Researcher: The target is an HTH arsR-type domain-containing protein from Actinomycetes.

Target sequence: MLPEPEVDEIELPAVLFALSDPFRLAIVSALRDGGERPSGELAGDTPKSTHSHHLRTLREAGVTRTRQVGTRCMISLRADALHARFPGLLDAVLTATPVTA

Starting antibody Fv, numbered sequentially along each chain: VH: EVQLQESGPSLVKPSQTLSLTCSVTGDSVTNRRWSWIRKFPGNKLEYMGYIDRKGTTYYHPSLKSRISITRDTSKNQYYLQLNSVTTEDTATYYCASYGGEVWGAGTTVTVSS VL: DIVLTQSPATLSVTPGDSVSLSCRASQSVGNKFHWYQQKSHESPRLLIKYATALESGIPSRFSGSGSGTDFTLSINSVETEDFGMYFCQQRASKLFTFGGGTKLEIK

Modelled complex:
């Protein structure tokens, strides 16, 4: 498990900043149905260093969790934590975010 | 499952140091933040402090001059030391996870001559 | 220090009654606020985290509401196993503090 904030350390400004980028919103949207996805599956055409920075921004804000499996990183939403700290916020963001194929 | 169990003396004399051990099973002591909490006679709870994943500690200000929380990774334990105890330190002492999800059974410590 | 004031100190009720327990903070804690239950000779048990989020394994008859300074724990249709002490806790400052408790007892 890569470092992540405790639930009581998740703060609204950091979460809003993490969600304020179209690439990070696309990552969050891809995770909306639950479960884990490999980090490479979430990258699209984004350069590796830029994608790694996006994942770190989401993780350090408390939006996502990264679980290491060997050399792979599995990414998931911390939906329960976000719902506990900011009821309704994640749902509103996802409702406003188009679902893409 | 994470399980916590306190151990230590049930009787300590005034001016001595109270030393308690919390044994952690089901997780590594370095994977979570761990707390000490005590309950005085009369049902008053006091949060004494915690140790974080890096080993950094945070203490109740009224205890800061007397308290120490440490850990031993090889034994998978963390510890409470409370120096210069008085009868007012008589309480049931609990170890607990930082978030309060898991608690030990508690150990009653009496400070008496 | 953030002081938490719980009221009432004691509630006497019959099983099946619905009750509300109050906790007021001396300054805003946002939703960094928890409720615990402690029965005689047991350790505290986390019921509600972050004011409103039910802890896993806690019956749905328990609910929490409020934010900022005024918080309520509600028990819909009290069961015999619910009697005991209830404590609130704030976690907004690094000095976490508890309320003085409310005793829920059988009438």

Modeller: All structures and binding changes here are computed predictions, not measurements.

Researcher: Does the light-chain variant L:Ala53Thr hold onto the target as well as the starting design?

Modeller: No, it is predicted to hold far less well. In CDR-L2, L:Ala53 rests against the target's Ala84. Threonine's branched side chain may crowd that spot, but the variant's placement is too uncertain to tell. The starting design remains the baseline.

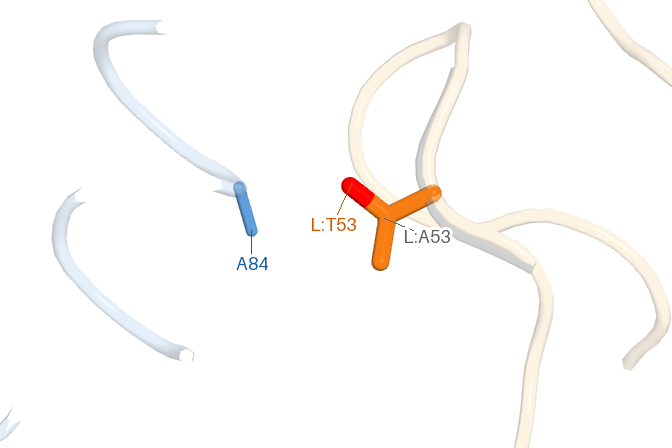
L:Ala53Thr overlaid on the starting pose near Ala84, with the old side chain gray, the new one orange and target residues blue. Here and below, any dashes link polar atoms that lie close in one sampled model; the text counts only contacts that most of the models share.

Researcher: Imagine only H:Tyr98His, in the heavy chain. How would affinity compare?

Modeller: Predicted affinity is roughly unchanged, so the baseline stays. H:Tyr98, in CDR-H3, lies against the target's Asp8 and hydrogen-bonds to it, while histidine only grazes Glu6 and Asp8. The tyrosine's contacts apparently add little.

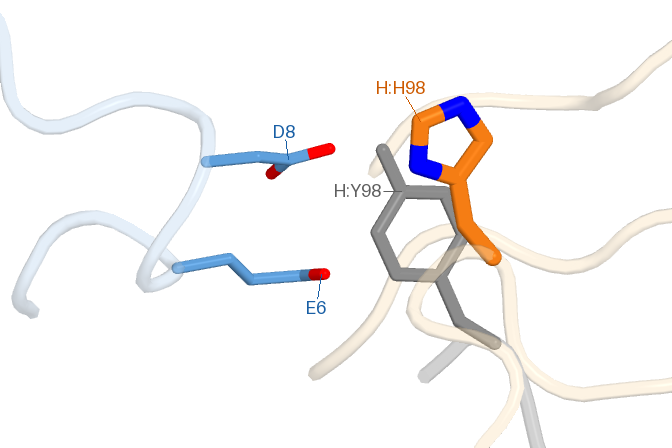
H:Tyr98His beside the target's Glu6 and Asp8.

Researcher: Where does H:Arg33Lys stand against the baseline?

Modeller: Ahead in predicted binding, and it becomes the baseline. The CDR-H1 arginine forms salt bridges with the target's Glu6 and Glu9. Lysine bridges only Glu9, though it still leans on Glu6. Meanwhile L:Arg91 gains a bridge to Asp8, and H:Tyr98 trades its Asp8 hydrogen bond for contact with Glu6. The benefit may lie in how these neighbors settle.

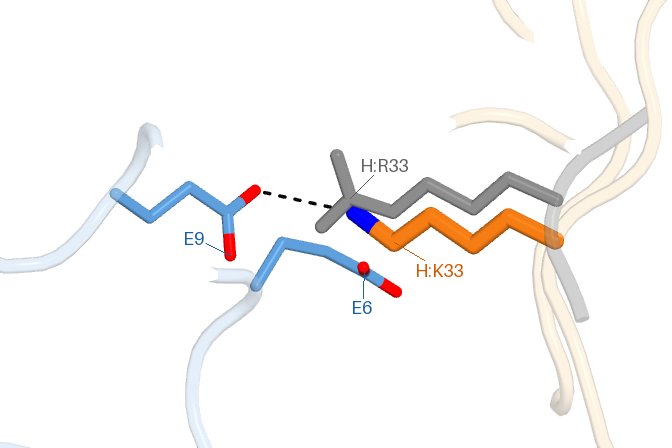
H:Arg33Lys beside the target's Glu6 and Glu9.

Researcher: Would I regret ordering L:Lys32Arg?

Modeller: Probably, as predicted binding gets worse. In CDR-L1, either residue bridges the target's Glu11, hydrogen-bonds to the Asp8 backbone and lies against the like-charged Arg85. H:Tyr98 even recovers its bond to Asp8, so the contacts don't explain the drop. Lysine stays.

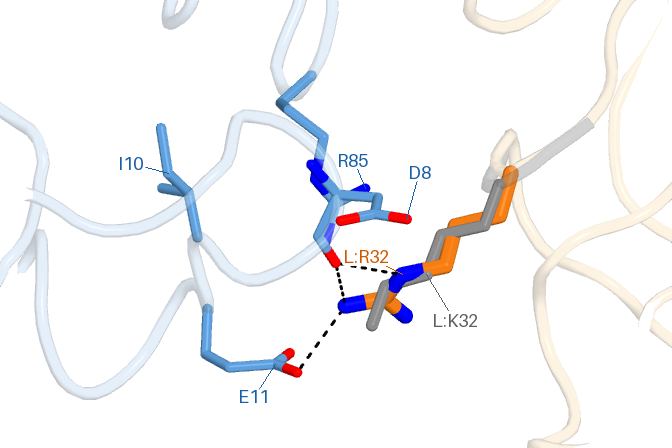
L:Lys32Arg among the target's Asp8, Ile10, Glu11 and Arg85.

Researcher: Does L:Arg91Asn hold on as well as the baseline?

Modeller: Yes, about as well in the prediction, though it isn't carried forward. This CDR-L3 position exchanges a salt bridge with the target's Asp8 for a hydrogen bond and close contact, and H:Tyr98 bonds to Asp8 again. Neutral polar partners seem able to compensate here.

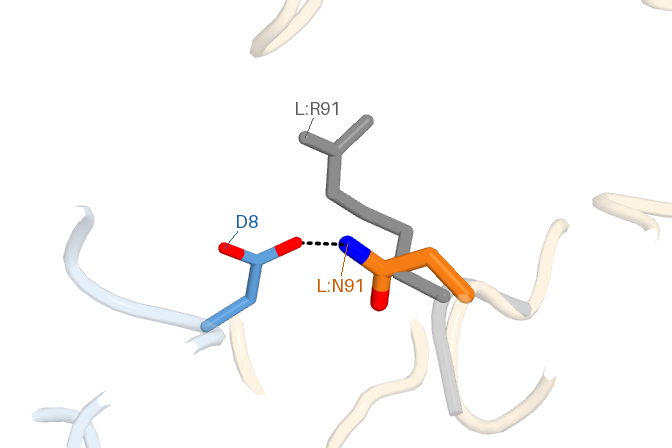
L:Arg91Asn beside the target's Asp8.

Researcher: Suppose the only change is L:Lys32Ser. What happens to affinity?

Modeller: It is predicted to be far lower. Serine loses the lysine's hold on the target's Asp8, Glu11 and Arg85. Next door, L:Asn31 loses contacts with Arg85, and H:Tyr98 leaves Glu6. The lysine's reach and charge probably secure this part of the interface, and it stays.

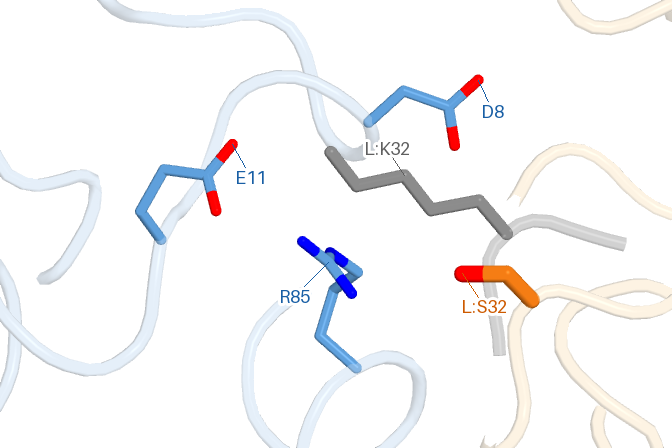
L:Lys32Ser near the target's Asp8, Glu11 and Arg85.

Researcher: Where does L:Tyr50Val stand?

Modeller: Ahead in predicted binding, making it the new baseline. In CDR-L2, valine touches the same helical target residues as tyrosine: Val7, Asp8, Ala84 and Arg85. Both this position and L:Lys32 lose hydrogen bonds to the Asp8 backbone, but H:Arg53 now meets Pro3 and H:Tyr98 bonds to Glu9. A compact nonpolar side chain may let the target seat better against the heavy chain.

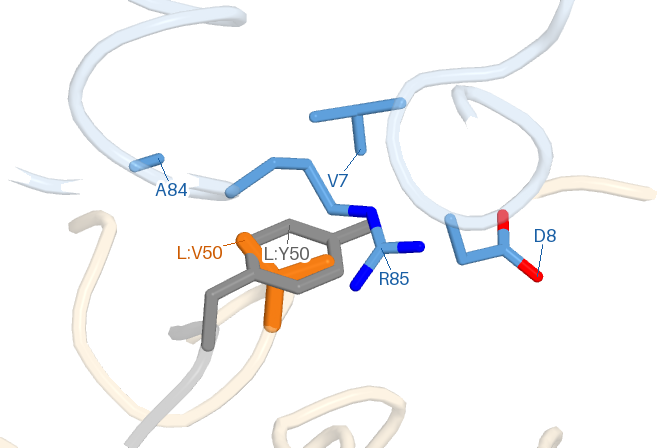
L:Tyr50Val among the target's Val7, Asp8, Ala84 and Arg85.

Researcher: Is H:Tyr98Arg an order I'd regret?

Modeller: No, predicted binding improves, and this becomes the baseline. Tyrosine lies against the target's Glu6 and Glu9 and hydrogen-bonds to Glu9. Arginine keeps that packing and forms salt bridges with Glu6, Asp8 and Glu9, while the H:Gly99 backbone bonds to Glu6. An unfavorable approach between H:Glu101 and Glu6 also disappears. A long, positive side chain appears well matched to this acidic cluster.

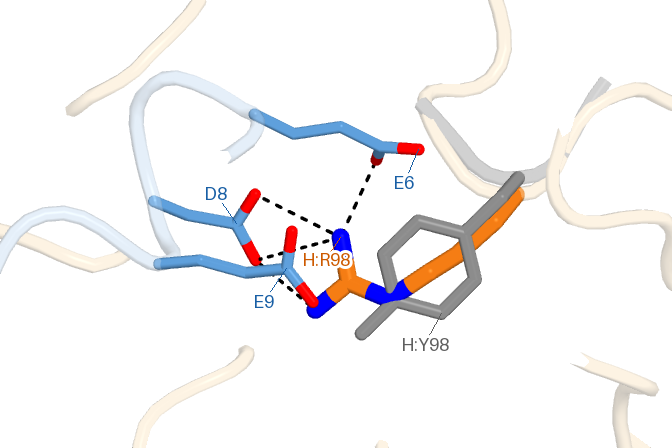
H:Tyr98Arg beside the target's Glu6, Asp8 and Glu9.

Researcher: Does H:Arg53Tyr hold on as well?

Modeller: No, its predicted hold is weaker, so arginine stays. In CDR-H2, arginine rests on the target's Pro3, while tyrosine finds no lasting contact. H:Arg98 and H:Gly99 also lose Glu6, and H:Glu101 comes close to the like-charged Glu6 and Asp8. The arginine may help position the target's acidic N-terminal stretch.

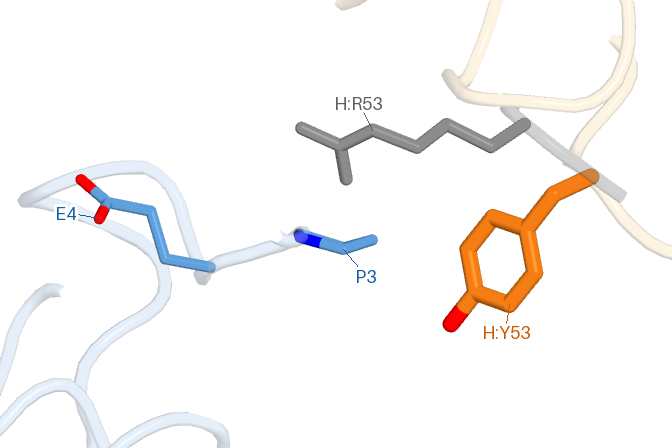
H:Arg53Tyr near the target's Pro3 and Glu4.

Researcher: Imagine reverting with H:Lys33Arg now. How would affinity compare?

Modeller: Predicted affinity is lower, so lysine stays. Arginine adds a bridge to the target's Glu6 alongside the one to Glu9, and L:Arg91 also bridges Glu6. However, H:Arg98 loses its Asp8 bridge and its packing on Glu6, and H:Gly99 loses its backbone bond. The new bridges seem to come at the expense of better CDR-H3 contacts.

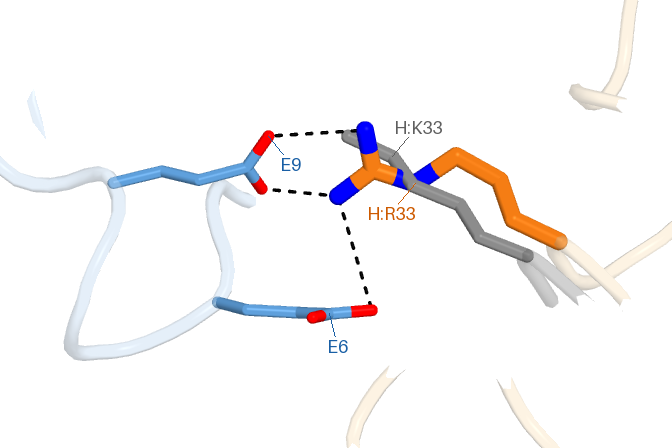
H:Lys33Arg beside the target's Glu6 and Glu9.

Researcher: How does L:Phe96Met place against the baseline?

Modeller: Level in predicted binding, so the baseline stays. Neither side chain at this CDR-L3 position keeps in touch with the target, which probably explains why it matters little.

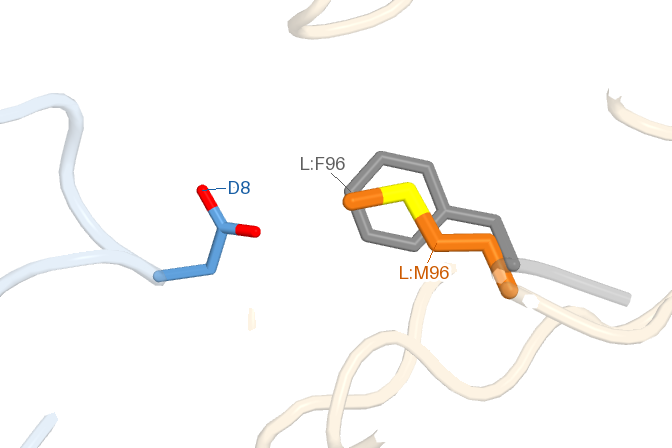
L:Phe96Met with the target's Asp8.

Researcher: Would I regret L:Phe96His?

Modeller: Not really, as predicted binding is about the same. Histidine makes no lasting target contact either. L:His34 gains contact with the target's Asp8 and H:Glu101 approaches Glu6, with no clear net effect. Phenylalanine stays.

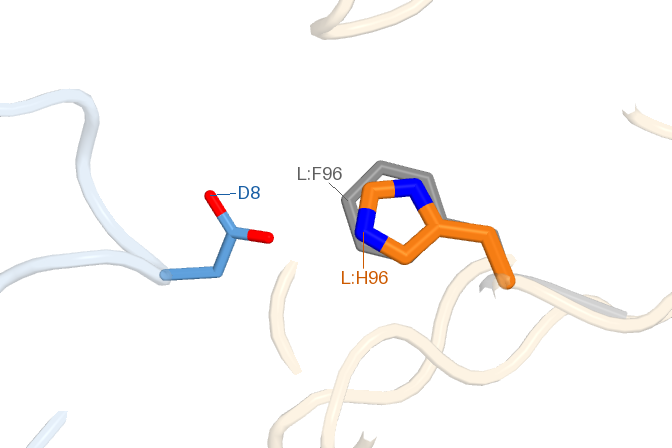
L:Phe96His with the target's Asp8.

Researcher: Does L:Val50Ala keep its hold?

Modeller: No, it is predicted to hold far less well. In the current baseline, valine sits against the target's Val7, Asp8 and Arg85, whereas alanine only brushes Val7, Ala84 and Arg85. New contacts from L:Lys32 and L:Arg91 don't make up for it. Valine stays, apparently a better fit than either the bulky tyrosine or the small alanine.

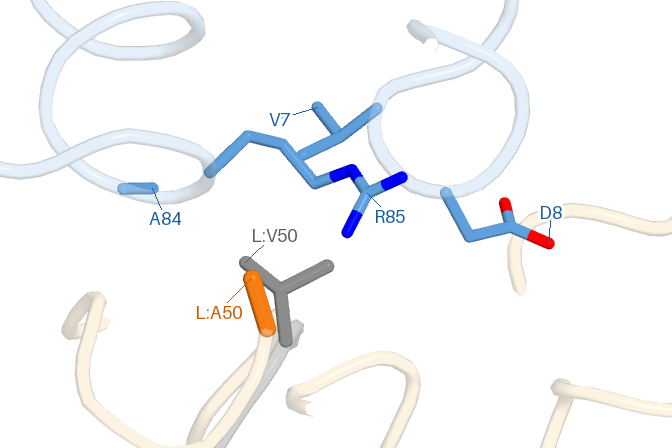
L:Val50Ala among the target's Val7, Asp8, Ala84 and Arg85.

Researcher: Picture H:Arg98Asp alone. How would affinity compare?

Modeller: It is predicted to be far lower, and the change is dropped. The bridges to the target's Glu6, Asp8 and Glu9 vanish, as does the H:Gly99 bond, and H:Glu101 nears Glu6. Aspartate makes no stable contact and is probably repelled by the acidic cluster.

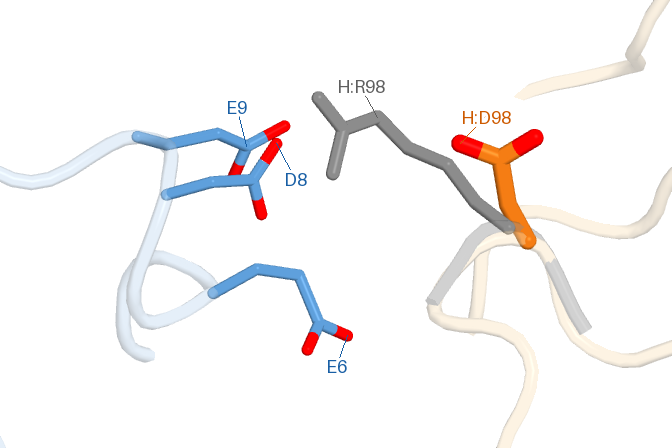
H:Arg98Asp near the target's Glu6, Asp8 and Glu9.

Researcher: And where does H:Arg98Ser stand?

Modeller: Behind in predicted binding, though by less than aspartate. Serine also loses the arginine's bridges, but the H:Gly99 bond survives. This suggests that removing the positive charge costs something and reversing it costs more. Arginine stays.

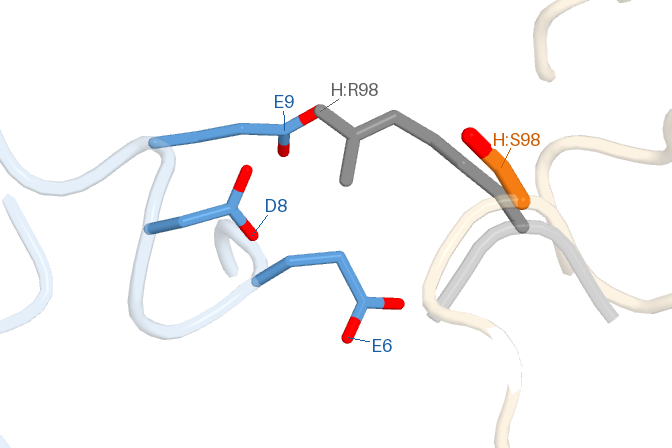
H:Arg98Ser near the target's Glu6, Asp8 and Glu9.

Researcher: Would I regret ordering H:Lys33His?

Modeller: Probably, since predicted binding worsens. Histidine touches the target's Glu6 but offers Glu9 a hydrogen bond in place of a salt bridge. H:Arg98 loses its Glu9 bridge too, and H:Arg53 shifts from Pro3 to the Glu4 backbone. Like arginine here, histidine seems to disturb H:Arg98, so lysine stays.

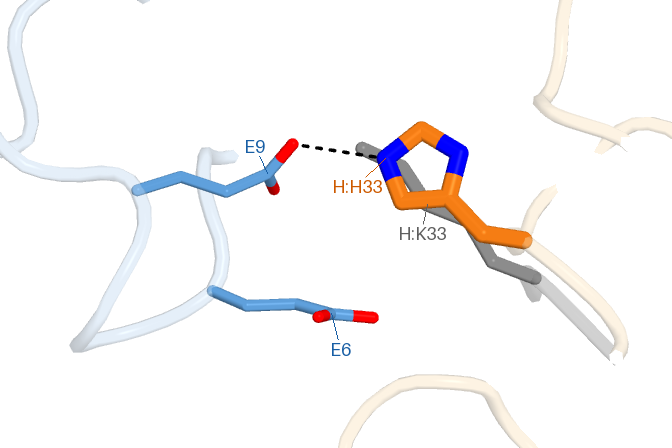
H:Lys33His beside the target's Glu6 and Glu9.

Researcher: Does L:Asn31Lys hold on as well as the baseline?

Modeller: No, its predicted hold is weaker. In CDR-L1, asparagine hydrogen-bonds to the backbones of the target's Ala84 and Arg85, and to the Arg85 side chain. Lysine lies against both residues but keeps only the Ala84 bond, and its charge probably sits poorly near Arg85. Asparagine stays.

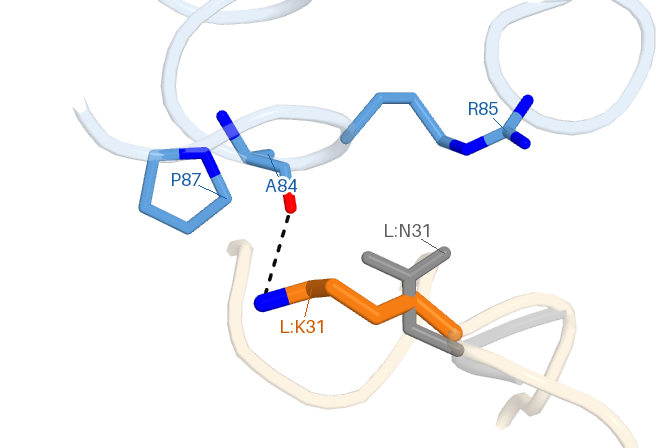
L:Asn31Lys near the target's Ala84, Arg85 and Pro87.

Researcher: Which design is best overall?

Modeller: H:Arg33Lys/H:Tyr98Arg/L:Tyr50Val, which has a confidently modelled interface and is predicted to bind far better than the start.

Final sequence: VH: EVQLQESGPSLVKPSQTLSLTCSVTGDSVTNRKWSWIRKFPGNKLEYMGYIDRKGTTYYHPSLKSRISITRDTSKNQYYLQLNSVTTEDTATYYCASRGGEVWGAGTTVTVSS VL: DIVLTQSPATLSVTPGDSVSLSCRASQSVGNKFHWYQQKSHESPRLLIKVATALESGIPSRFSGSGSGTDFTLSINSVETEDFGMYFCQQRASKLFTFGGGTKLEIK

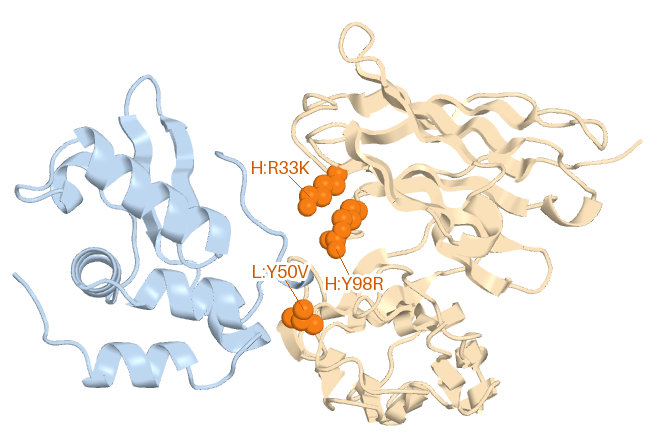
The final complex, with the target pale blue, the binder pale orange and side chains differing from the start as orange spheres.

Researcher: What does this target want from a binder?

Modeller: The predictions favor well-placed positive charge along its acidic N-terminal stretch: H:Arg98 among Glu6, Asp8 and Glu9, H:Lys33 at Glu9, and L:Lys32 at Glu11, with H:Arg53 resting on Pro3. Lysine and arginine are not interchangeable, as lysine is preferred at both H:33 and L:32.

Around the target's Val7, Ala84 and Arg85, they favor a mid-sized nonpolar residue at L:Val50, a small one at L:Ala53 and a neutral hydrogen-bonding one at L:Asn31. L:Phe96 tolerates methionine or histidine, and L:Arg91 tolerates asparagine in an earlier baseline.

They argue against an acid at H:98, tyrosine at H:53, lysine at L:31, very short side chains at H:98, L:32 or L:50, and extra salt bridges that displace a neighbor's contacts.